Mutating a nanobody against a DUF2171 domain-containing protein

The target was a DUF2171 domain-containing protein, or possibly a single domain of it: MEEKIDRNDVIKKEARGLDDYDLGEVQEVDDKYVITKKGVVDKDRFYIPREKAIRFDEDKLWFDVSKDEAKAYKRD

The starting design was a nanobody (VHH) of 115 residues: QLQLVESGGGLVQAGGSMRLSCAASRNIANWLVGWHRQAPGKQRELVAKILLGLAYYADSVKGRFTISRDNTKNTVYLQMNSLKVEDTAVYYCAATDPSGSLTYWGQGTQVTVSS

Folding the sequences together gives this model.
Amino acid sequence: MEEKIDRNDVIKKEARGLDDYDLGEVQEVDDKYVITKKGVVDKDRFYIPREKAIRFDEDKLWFDVSKDEAKAYKRD
Amino acid sequence: QLQLVESGGGLVQAGGSMRLSCAASRNIANWLVGWHRQAPGKQRELVAKILLGLAYYADSVKGRFTISRDNTKNTVYLQMNSLKVEDTAVYYCAATDPSGSLTYWGQGTQVTVSS
């Protein structure tokens, strides 16, 4: 039987960018984005294009996103 | 160390459907797995990829193709609906290990869409 992978498989996983940059924790996945939240201040949300996810290792979701690129994905 | 075998290709009429399979010689549950295609005279292009529950599709196939996996069979699928002549290509399966250091490729399966 073919098993469809649930989007919830990644919810609450730590998100990391290039050079182990902290992108916070996955909160939501929609049709275009993986949405993360970083830190104790709720104002750092990142809307990361789904295609940027490149591996799952060490119980973390890793993205091909530099610190500078992460600034472009930041939204309130 | 990892072998990938594509199957399911062949000849199909435009508007038809086809399902490709990529069988892996070992467990690939946490691997990034993608389908790529190369039409004659063109560069190889990413069609779809899947990592856990995250799927991505090229704009040219979005809404028509679905990538999925069955981890009990170490197999990834590409369901292709509403096929067009421009979908004609050799389709390749690729898998990248969890560390990101090694990518393995299958030998490809031909898909031909006739008008």
């Amino acid at each position: 039987m073919e098993e469809k992978i649930d989007r919830n498989d990644v919810i609450k996983k730590e998100a990391r960018g290039l050079d182990d940059y902290d992108l916070g924790e996955v909160q939501e996945v929609d049709d275009k984005y993986v949405i993360t939240k970083k830190g104790v201040v709720d104002k750092d949300r990142f809307y990361i294009p789904r295609e940027k996810a490149i591996r799952f290792d060490e119980d973390k979701l890793w993205f091909d996103v530099s610190k500078d690129e992460a600034k472009a994905y930041k939204r309130d | 160390q990892l072998q990938l075998v594509e199957s399911g290709g062949g000849l199909v009429q435009a508007g038809g459907s086809m399902r490709l399979s990529c069988a892996a010689s070992r467990n690939i549950a946490n691997w990034l797995v993608g389908w790529h295609r190369q039409a004659p005279g063109k560069q190889r292009e990413l069609v779809a990829k899947i990592l856990l529950g995250l799927a991505y599709y090229a704009d040219s196939v979005k809404g028509r193709f679905t990538i999925s996996r069955d981890n009990t069979k170490n197999t990834v699928y590409l369901q292709m609906n509403s096929l067009k002549v421009e979908d004609t290509a050799v389709y390749y399966c690729a898998a990248t290990d969890p560390s990101g250091s090694l990518t393995y490729w299958g030998q490809g399966t031909q898909v031909t869409v006739s008008s």

All structures and binding outcomes here were computed, and none was measured. Residues are numbered sequentially along each chain, not by an antibody scheme.

The starting design met the target mainly through its second binding loop, CDR2. Binder L51 lay against target A53, I54, R55 and L61, binder L52 against target V10 and F56, and binder L54 among target V10, V29, V34 and L61. Beside this largely hydrophobic patch, binder K49 and Y56 rested on target E51, with the lysine also hydrogen-bonding to its backbone. The backbone of binder A55 made a hydrogen bond to target R50.

Elsewhere on the binder, L32 in CDR1 touched target I54, P98 in CDR3 touched target D57, and framework residue R19 formed a salt bridge with target E2. Every mutation was made in the binder, and each mutant was built from and compared with the best design so far, called the template.

1. Following L51Y in CDR2 and P98I in CDR3, the complex was predicted to be far less stable. In the template, the leucine lay against target A53, I54, R55 and L61, and the proline against target D57. The mutant could not be placed reliably on the target. Tyrosine may have been too bulky, or losing proline may have changed the shape of CDR3, but this mutant could not separate the two effects.

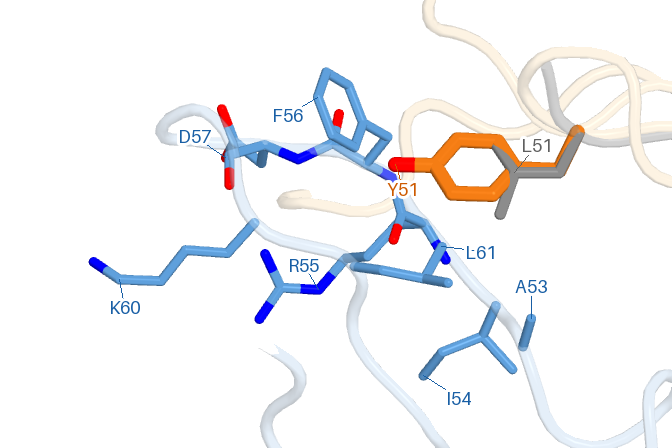
Binder mutation L51Y laid onto the earlier design's pose, with the old side chain gray, the new one orange, and target residues including A53, I54, R55 and L61 blue. These views use one predicted model apiece and draw its polar contacts as dashes; the description keeps to bonds found in a majority of the models.

2. When S99W was applied to CDR3, predicted binding fell sharply. The serine had only grazed target R55 and D57, and the tryptophan mutant gave no trustworthy pose. A large aromatic ring can add buried surface where there is room, but it may have fitted poorly beside these charged residues.

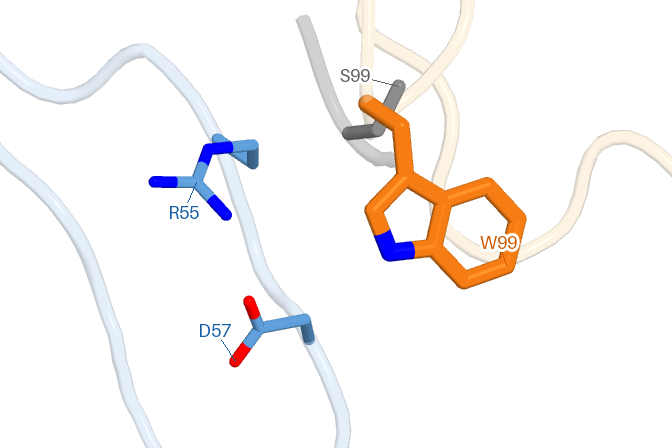
Binder mutation S99W beside target R55 and D57.

3. L54R in CDR2 was flagged by the prediction as probably much looser than the template. The leucine had nestled among target V10, V29, V34 and L61, and no dependable bound arrangement emerged with arginine. Those target side chains are all nonpolar, so the likely problem was burying a charge with nothing to replace the water around it.

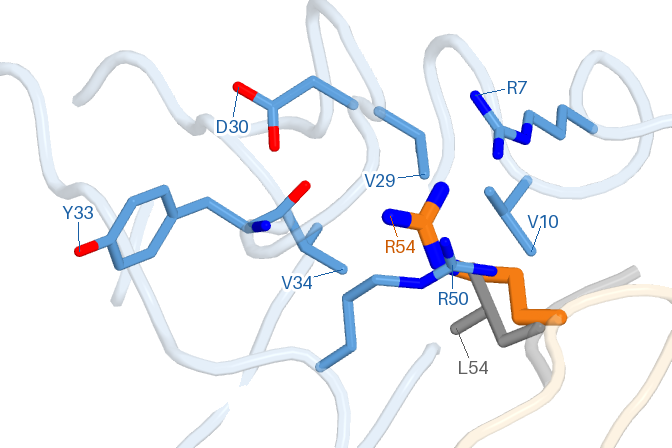
Binder mutation L54R laid onto the earlier design's pose, near target V10, V29, V34 and R50.

4. Carrying N30Y in CDR1, the binder was predicted to bind worse than the template. The asparagine had made only glancing contact with target F56. Tyrosine could in principle pack against that ring, but the mutant's placement was too uncertain for contacts to explain the loss.

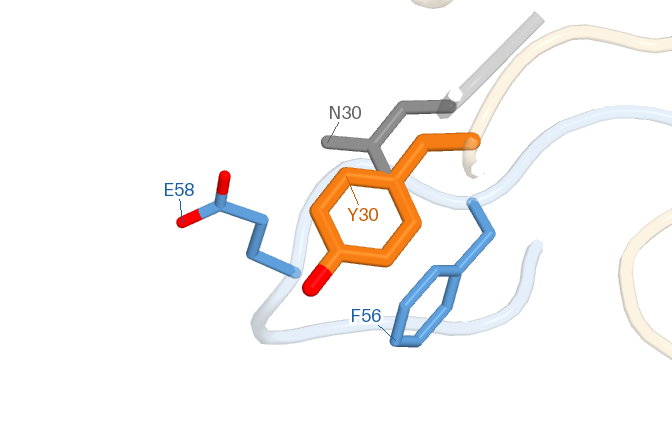
Binder mutation N30Y near target F56 and E58.

5. For G53S in CDR2, predicted affinity was improved. The glycine had merely brushed target I5, D6, D9 and R50. Serine hydrogen-bonded to the backbone of target D6 and engaged target D9 through both its side chain and its backbone. Its small hydroxyl group probably anchored the loop to this polar stretch without crowding the neighbouring leucines. This mutant became the template.

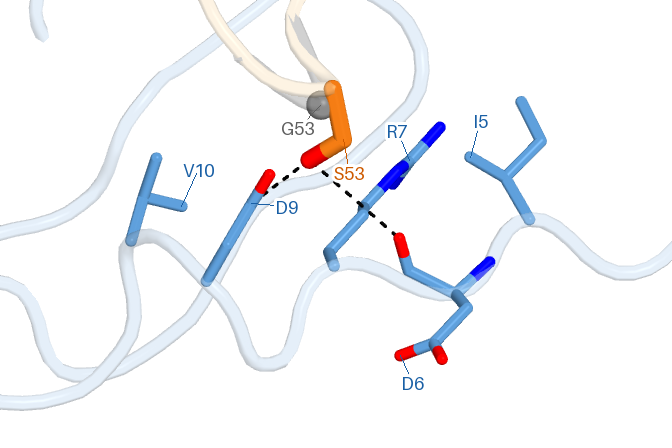
Binder mutation G53S with target I5, D6, R7, D9 and V10.

6. L54F, within CDR2, was predicted to disfavor binding strongly. Phenylalanine kept the leucine's contacts with target V29, V34 and L61, lost target V10, and reached target R50 and A53. Packing also disappeared between binder N30 and target F56, binder L32 and target I54, and binder K49 and target E51. The ring seemed to have shifted the whole binder, suggesting that this site needed a particular shape as well as a nonpolar surface.

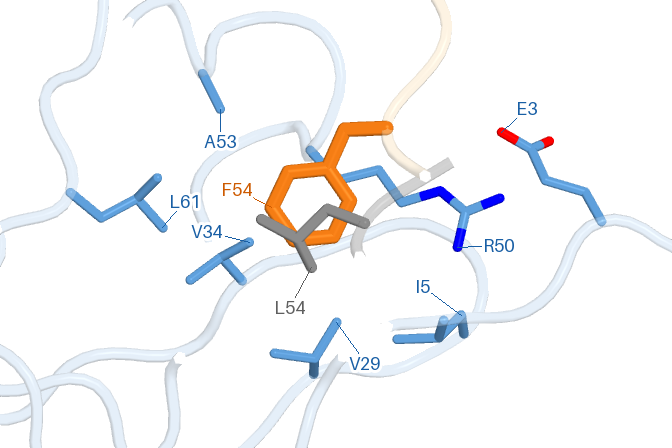
Binder mutation L54F among target V29, V34, R50, A53 and L61.

7. Following L52I and S53M in CDR2, the modelled complex was much less stable. Isoleucine preserved the contacts with target V10 and F56 and added target N8. Methionine gave up the serine's hydrogen bonds to target D6 and D9 and lay against target V29 instead. Binder N30, L32 and L51 also lost their packing against target F56, I54 and L61, respectively. The missing hydrogen bonds were a plausible cause, although neither mutation was tried alone.

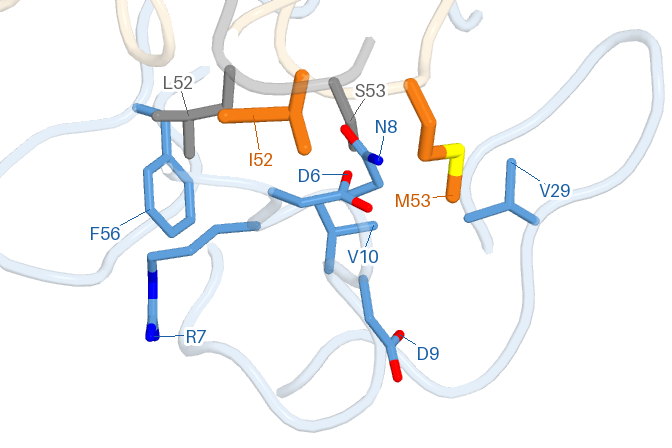
Binder mutations S53M and L52I with target D6, N8, D9, V10, V29 and F56.

8. When L51F was applied to CDR2, predicted binding dropped steeply. Leucine had fitted against target A53, I54, R55 and L61, whereas phenylalanine yielded no convincing pose. Since the side chain stayed hydrophobic, its size or shape was the likelier difficulty, a reading also consistent with the earlier mutant containing L51Y.

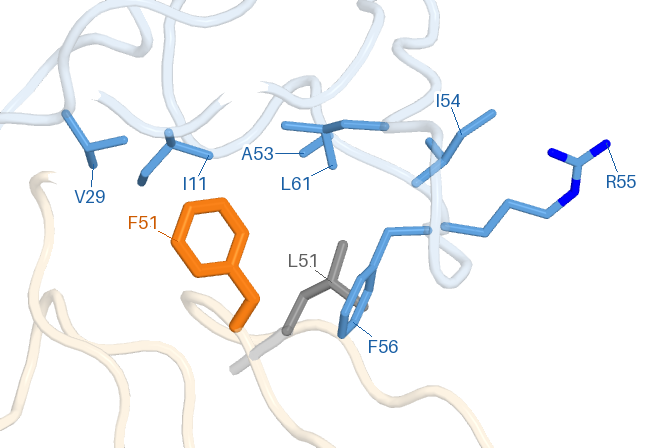
Binder mutation L51F near target A53, I54, R55, F56 and L61.

9. The CDR2 pair L51D and L52W was flagged as probably far looser than the template in the prediction. The leucines had covered target V10, L61 and the stretch from A53 to F56, and the mutant could not be positioned with confidence. Aspartate brought a charge to a largely nonpolar surface and tryptophan added considerable bulk, so either could have been responsible.

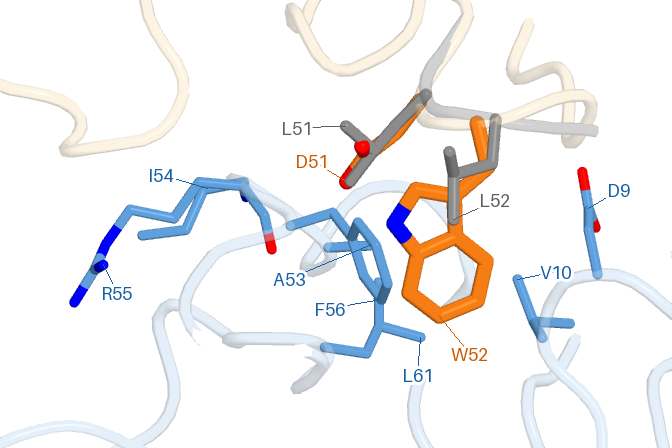
Binder mutations L52W and L51D laid onto the earlier design's pose, near target V10, A53, I54, F56 and L61.

10. Carrying Y56F in CDR2, the binder was expected to bind better than the template. Both rings rested on target E51, so the contacts did not explain the gain. The ring alone apparently sufficed for that packing, leaving the tyrosine hydroxyl dispensable. The new template carried G53S and Y56F.

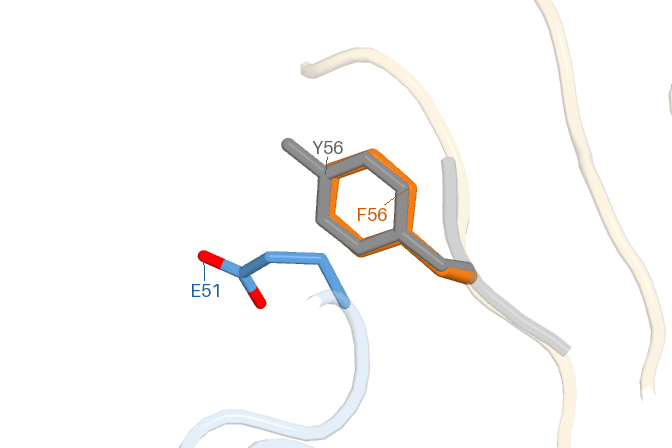
Binder mutation Y56F beside target E51.

11. For S53G, which restored the original CDR2 glycine, predicted affinity was severely compromised. In this template the serine hydrogen-bonded to target N8 and D9, and its backbone also bonded to D9. Glycine only skimmed target I5, D6 and D9. The reversal supported the idea of serine as a polar anchor, and glycine's flexibility may also have loosened the loop.

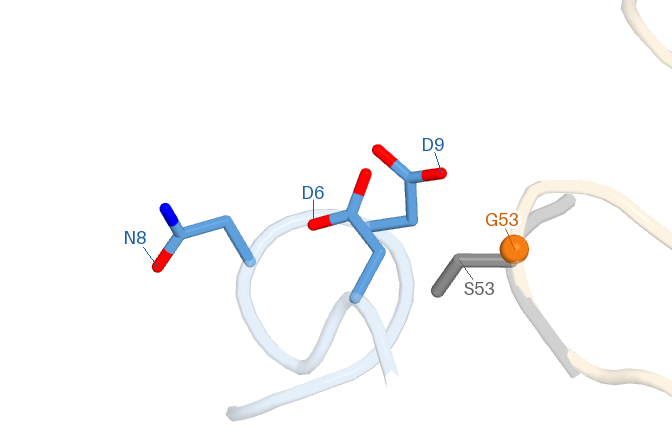
Binder mutation S53G with target D6, N8 and D9.

12. K49F and L54E, both within CDR2, together strongly disfavored predicted binding. The lysine had lain along target E51 and hydrogen-bonded to its backbone, while the leucine had sat among target V10, V29, V34 and L61. No reliable pose was found for the mutant. A phenylalanine side chain cannot donate that hydrogen bond, and glutamate probably suited the nonpolar site no better than arginine had, but the share of each remained unknown.

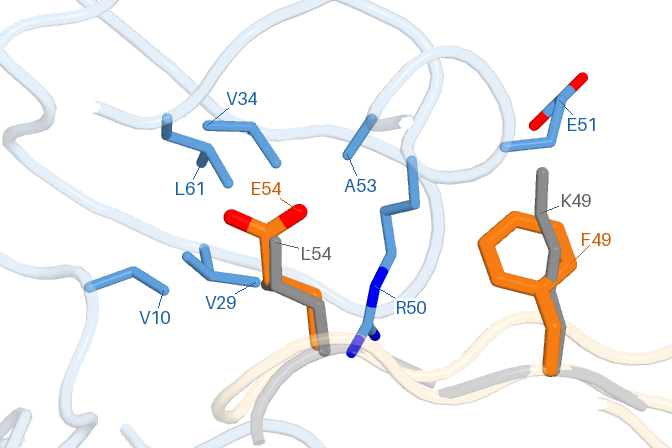
Binder mutations L54E and K49F laid onto the earlier design's pose, near target V10, V29, V34, E51 and L61.

13. Following A29R in CDR1 and Y57E in CDR2, the complex was computed to be more stable. Neither position touched the target consistently before or after, so direct contacts offered no explanation. The new charges might have influenced loop shape or longer-range electrostatics, and neither mutation could be credited separately. Both joined G53S and Y56F in the template.

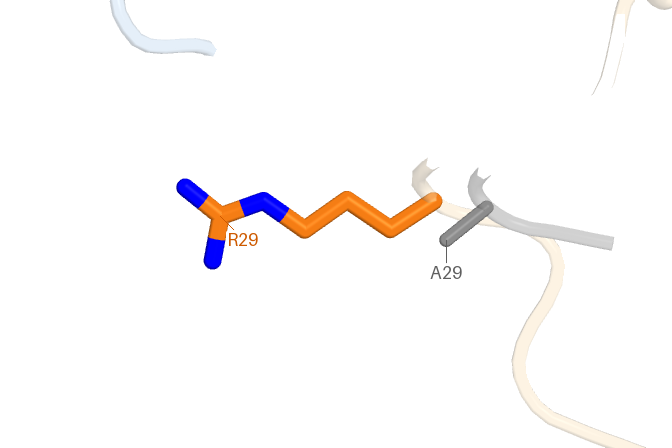
Binder mutation A29R, with no target residue close enough to be drawn.

14. When L102E was applied to CDR3, predicted binding stayed about flat. Neither leucine nor glutamate made lasting contact with the target, which probably explained the tolerance for so large a chemical change. Binder L32 gained packing against target I54 without evident benefit, and the mutation was not kept.

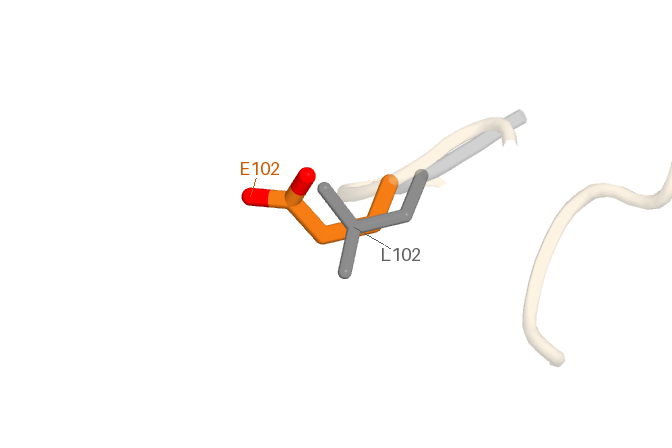
Binder mutation L102E, with no target residue near enough to be shown.

15. L32I in CDR1 with P98Q in CDR3 was flagged by the prediction as probably looser than the template. Isoleucine settled against target I54, which the leucine only grazed in this template. Glutamine kept the proline's contact with target D57 and added a hydrogen bond to the backbone of target F56. These richer contacts did not explain the decline. Losing proline's rigidity was one possible cost, but P98Q was not tried alone.

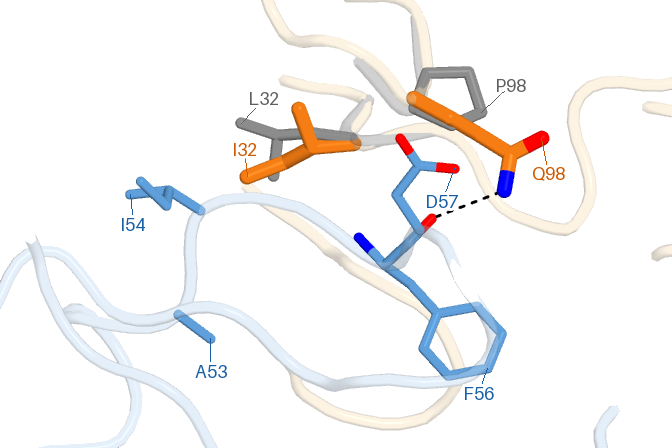
Binder mutations P98Q and L32I with target A53, I54, F56 and D57.

16. Carrying L52F in CDR2, the binder was predicted to bind less well than the template. Phenylalanine touched target D9, V10 and F56, just as leucine had. Binder L32 gained packing against target I54 and the backbone of binder S53 gained a hydrogen bond to target R50, but binder L51 lost its contact with target I54. The larger ring may have nudged the neighbouring leucine out of its best fit.

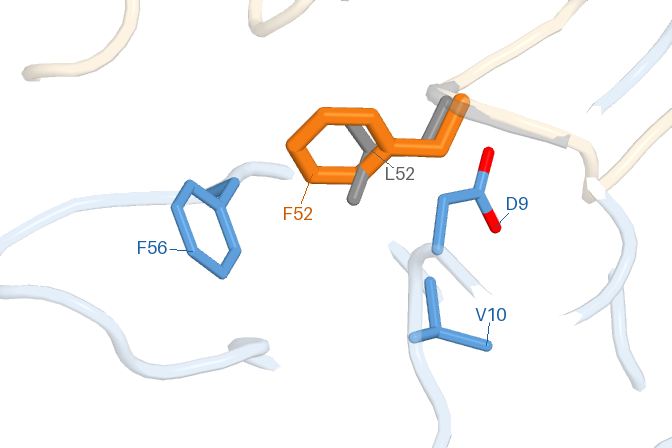
Binder mutation L52F against target D9, V10 and F56.

17. For N30Y, now made in CDR1 of the updated template, predicted affinity was compromised. Here the asparagine rested against target F56. Tyrosine kept that contact and reached target E58, while binder P98 lost its packing against target D57. Extra reach in CDR1 may therefore have come at the expense of CDR3, and the mutation was not kept.

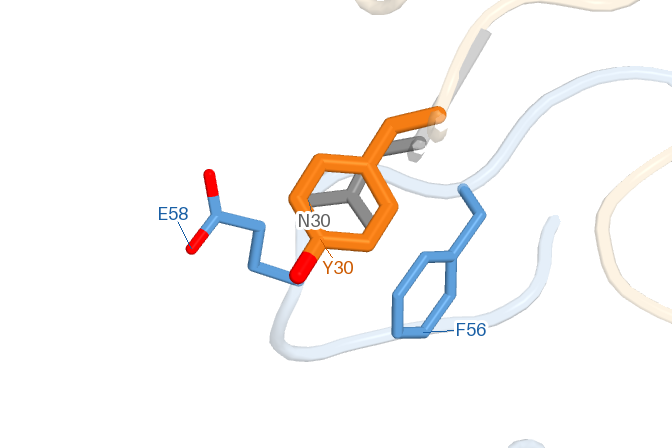
Binder mutation N30Y with target F56 and E58.

The best design overall was mutant 13, which carried A29R, G53S, Y56F and Y57E. It was predicted to bind far better than the starting design, and its interface was modelled with confidence. Alongside the loop contacts, binder framework residues R69, D70 and T72 lay against target I5, K4 and E2, respectively, and binder N71 shared a backbone-to-backbone hydrogen bond with target K4.

Its sequence was: QLQLVESGGGLVQAGGSMRLSCAASRNIRNWLVGWHRQAPGKQRELVAKILLSLAFEADSVKGRFTISRDNTKNTVYLQMNSLKVEDTAVYYCAATDPSGSLTYWGQGTQVTVSS

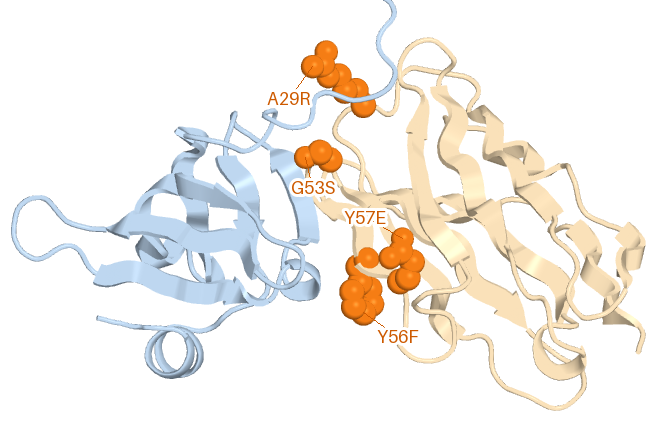
The whole final complex, with the target pale blue, the binder pale orange, and the side chains that differ from the start as orange spheres.

For this target, the predictions favored an interface carried by CDR2. Leucines at binder positions 51, 52 and 54 suited the hydrophobic surface around target V10, V29, V34, F56 and L61. Between them, binder position 53 did best with a small hydrogen-bonding serine facing target D9. Beside target E51, phenylalanine was preferred to tyrosine at binder position 56, and binder K49 supplied a hydrogen bond, though its value was never tested separately. At the edges, the favored binder kept N30, L32, P98 and S99, and gained R29 and E57 as a pair without steady target contact.

The predictions argued against aromatic or charged replacements for the CDR2 leucines, against giving up the serine at binder position 53, and against large rings at binder positions 30 and 99. Added contacts alone were a poor guide, and the predictions instead favored preserving the close fit of the leucines while making small changes beside them.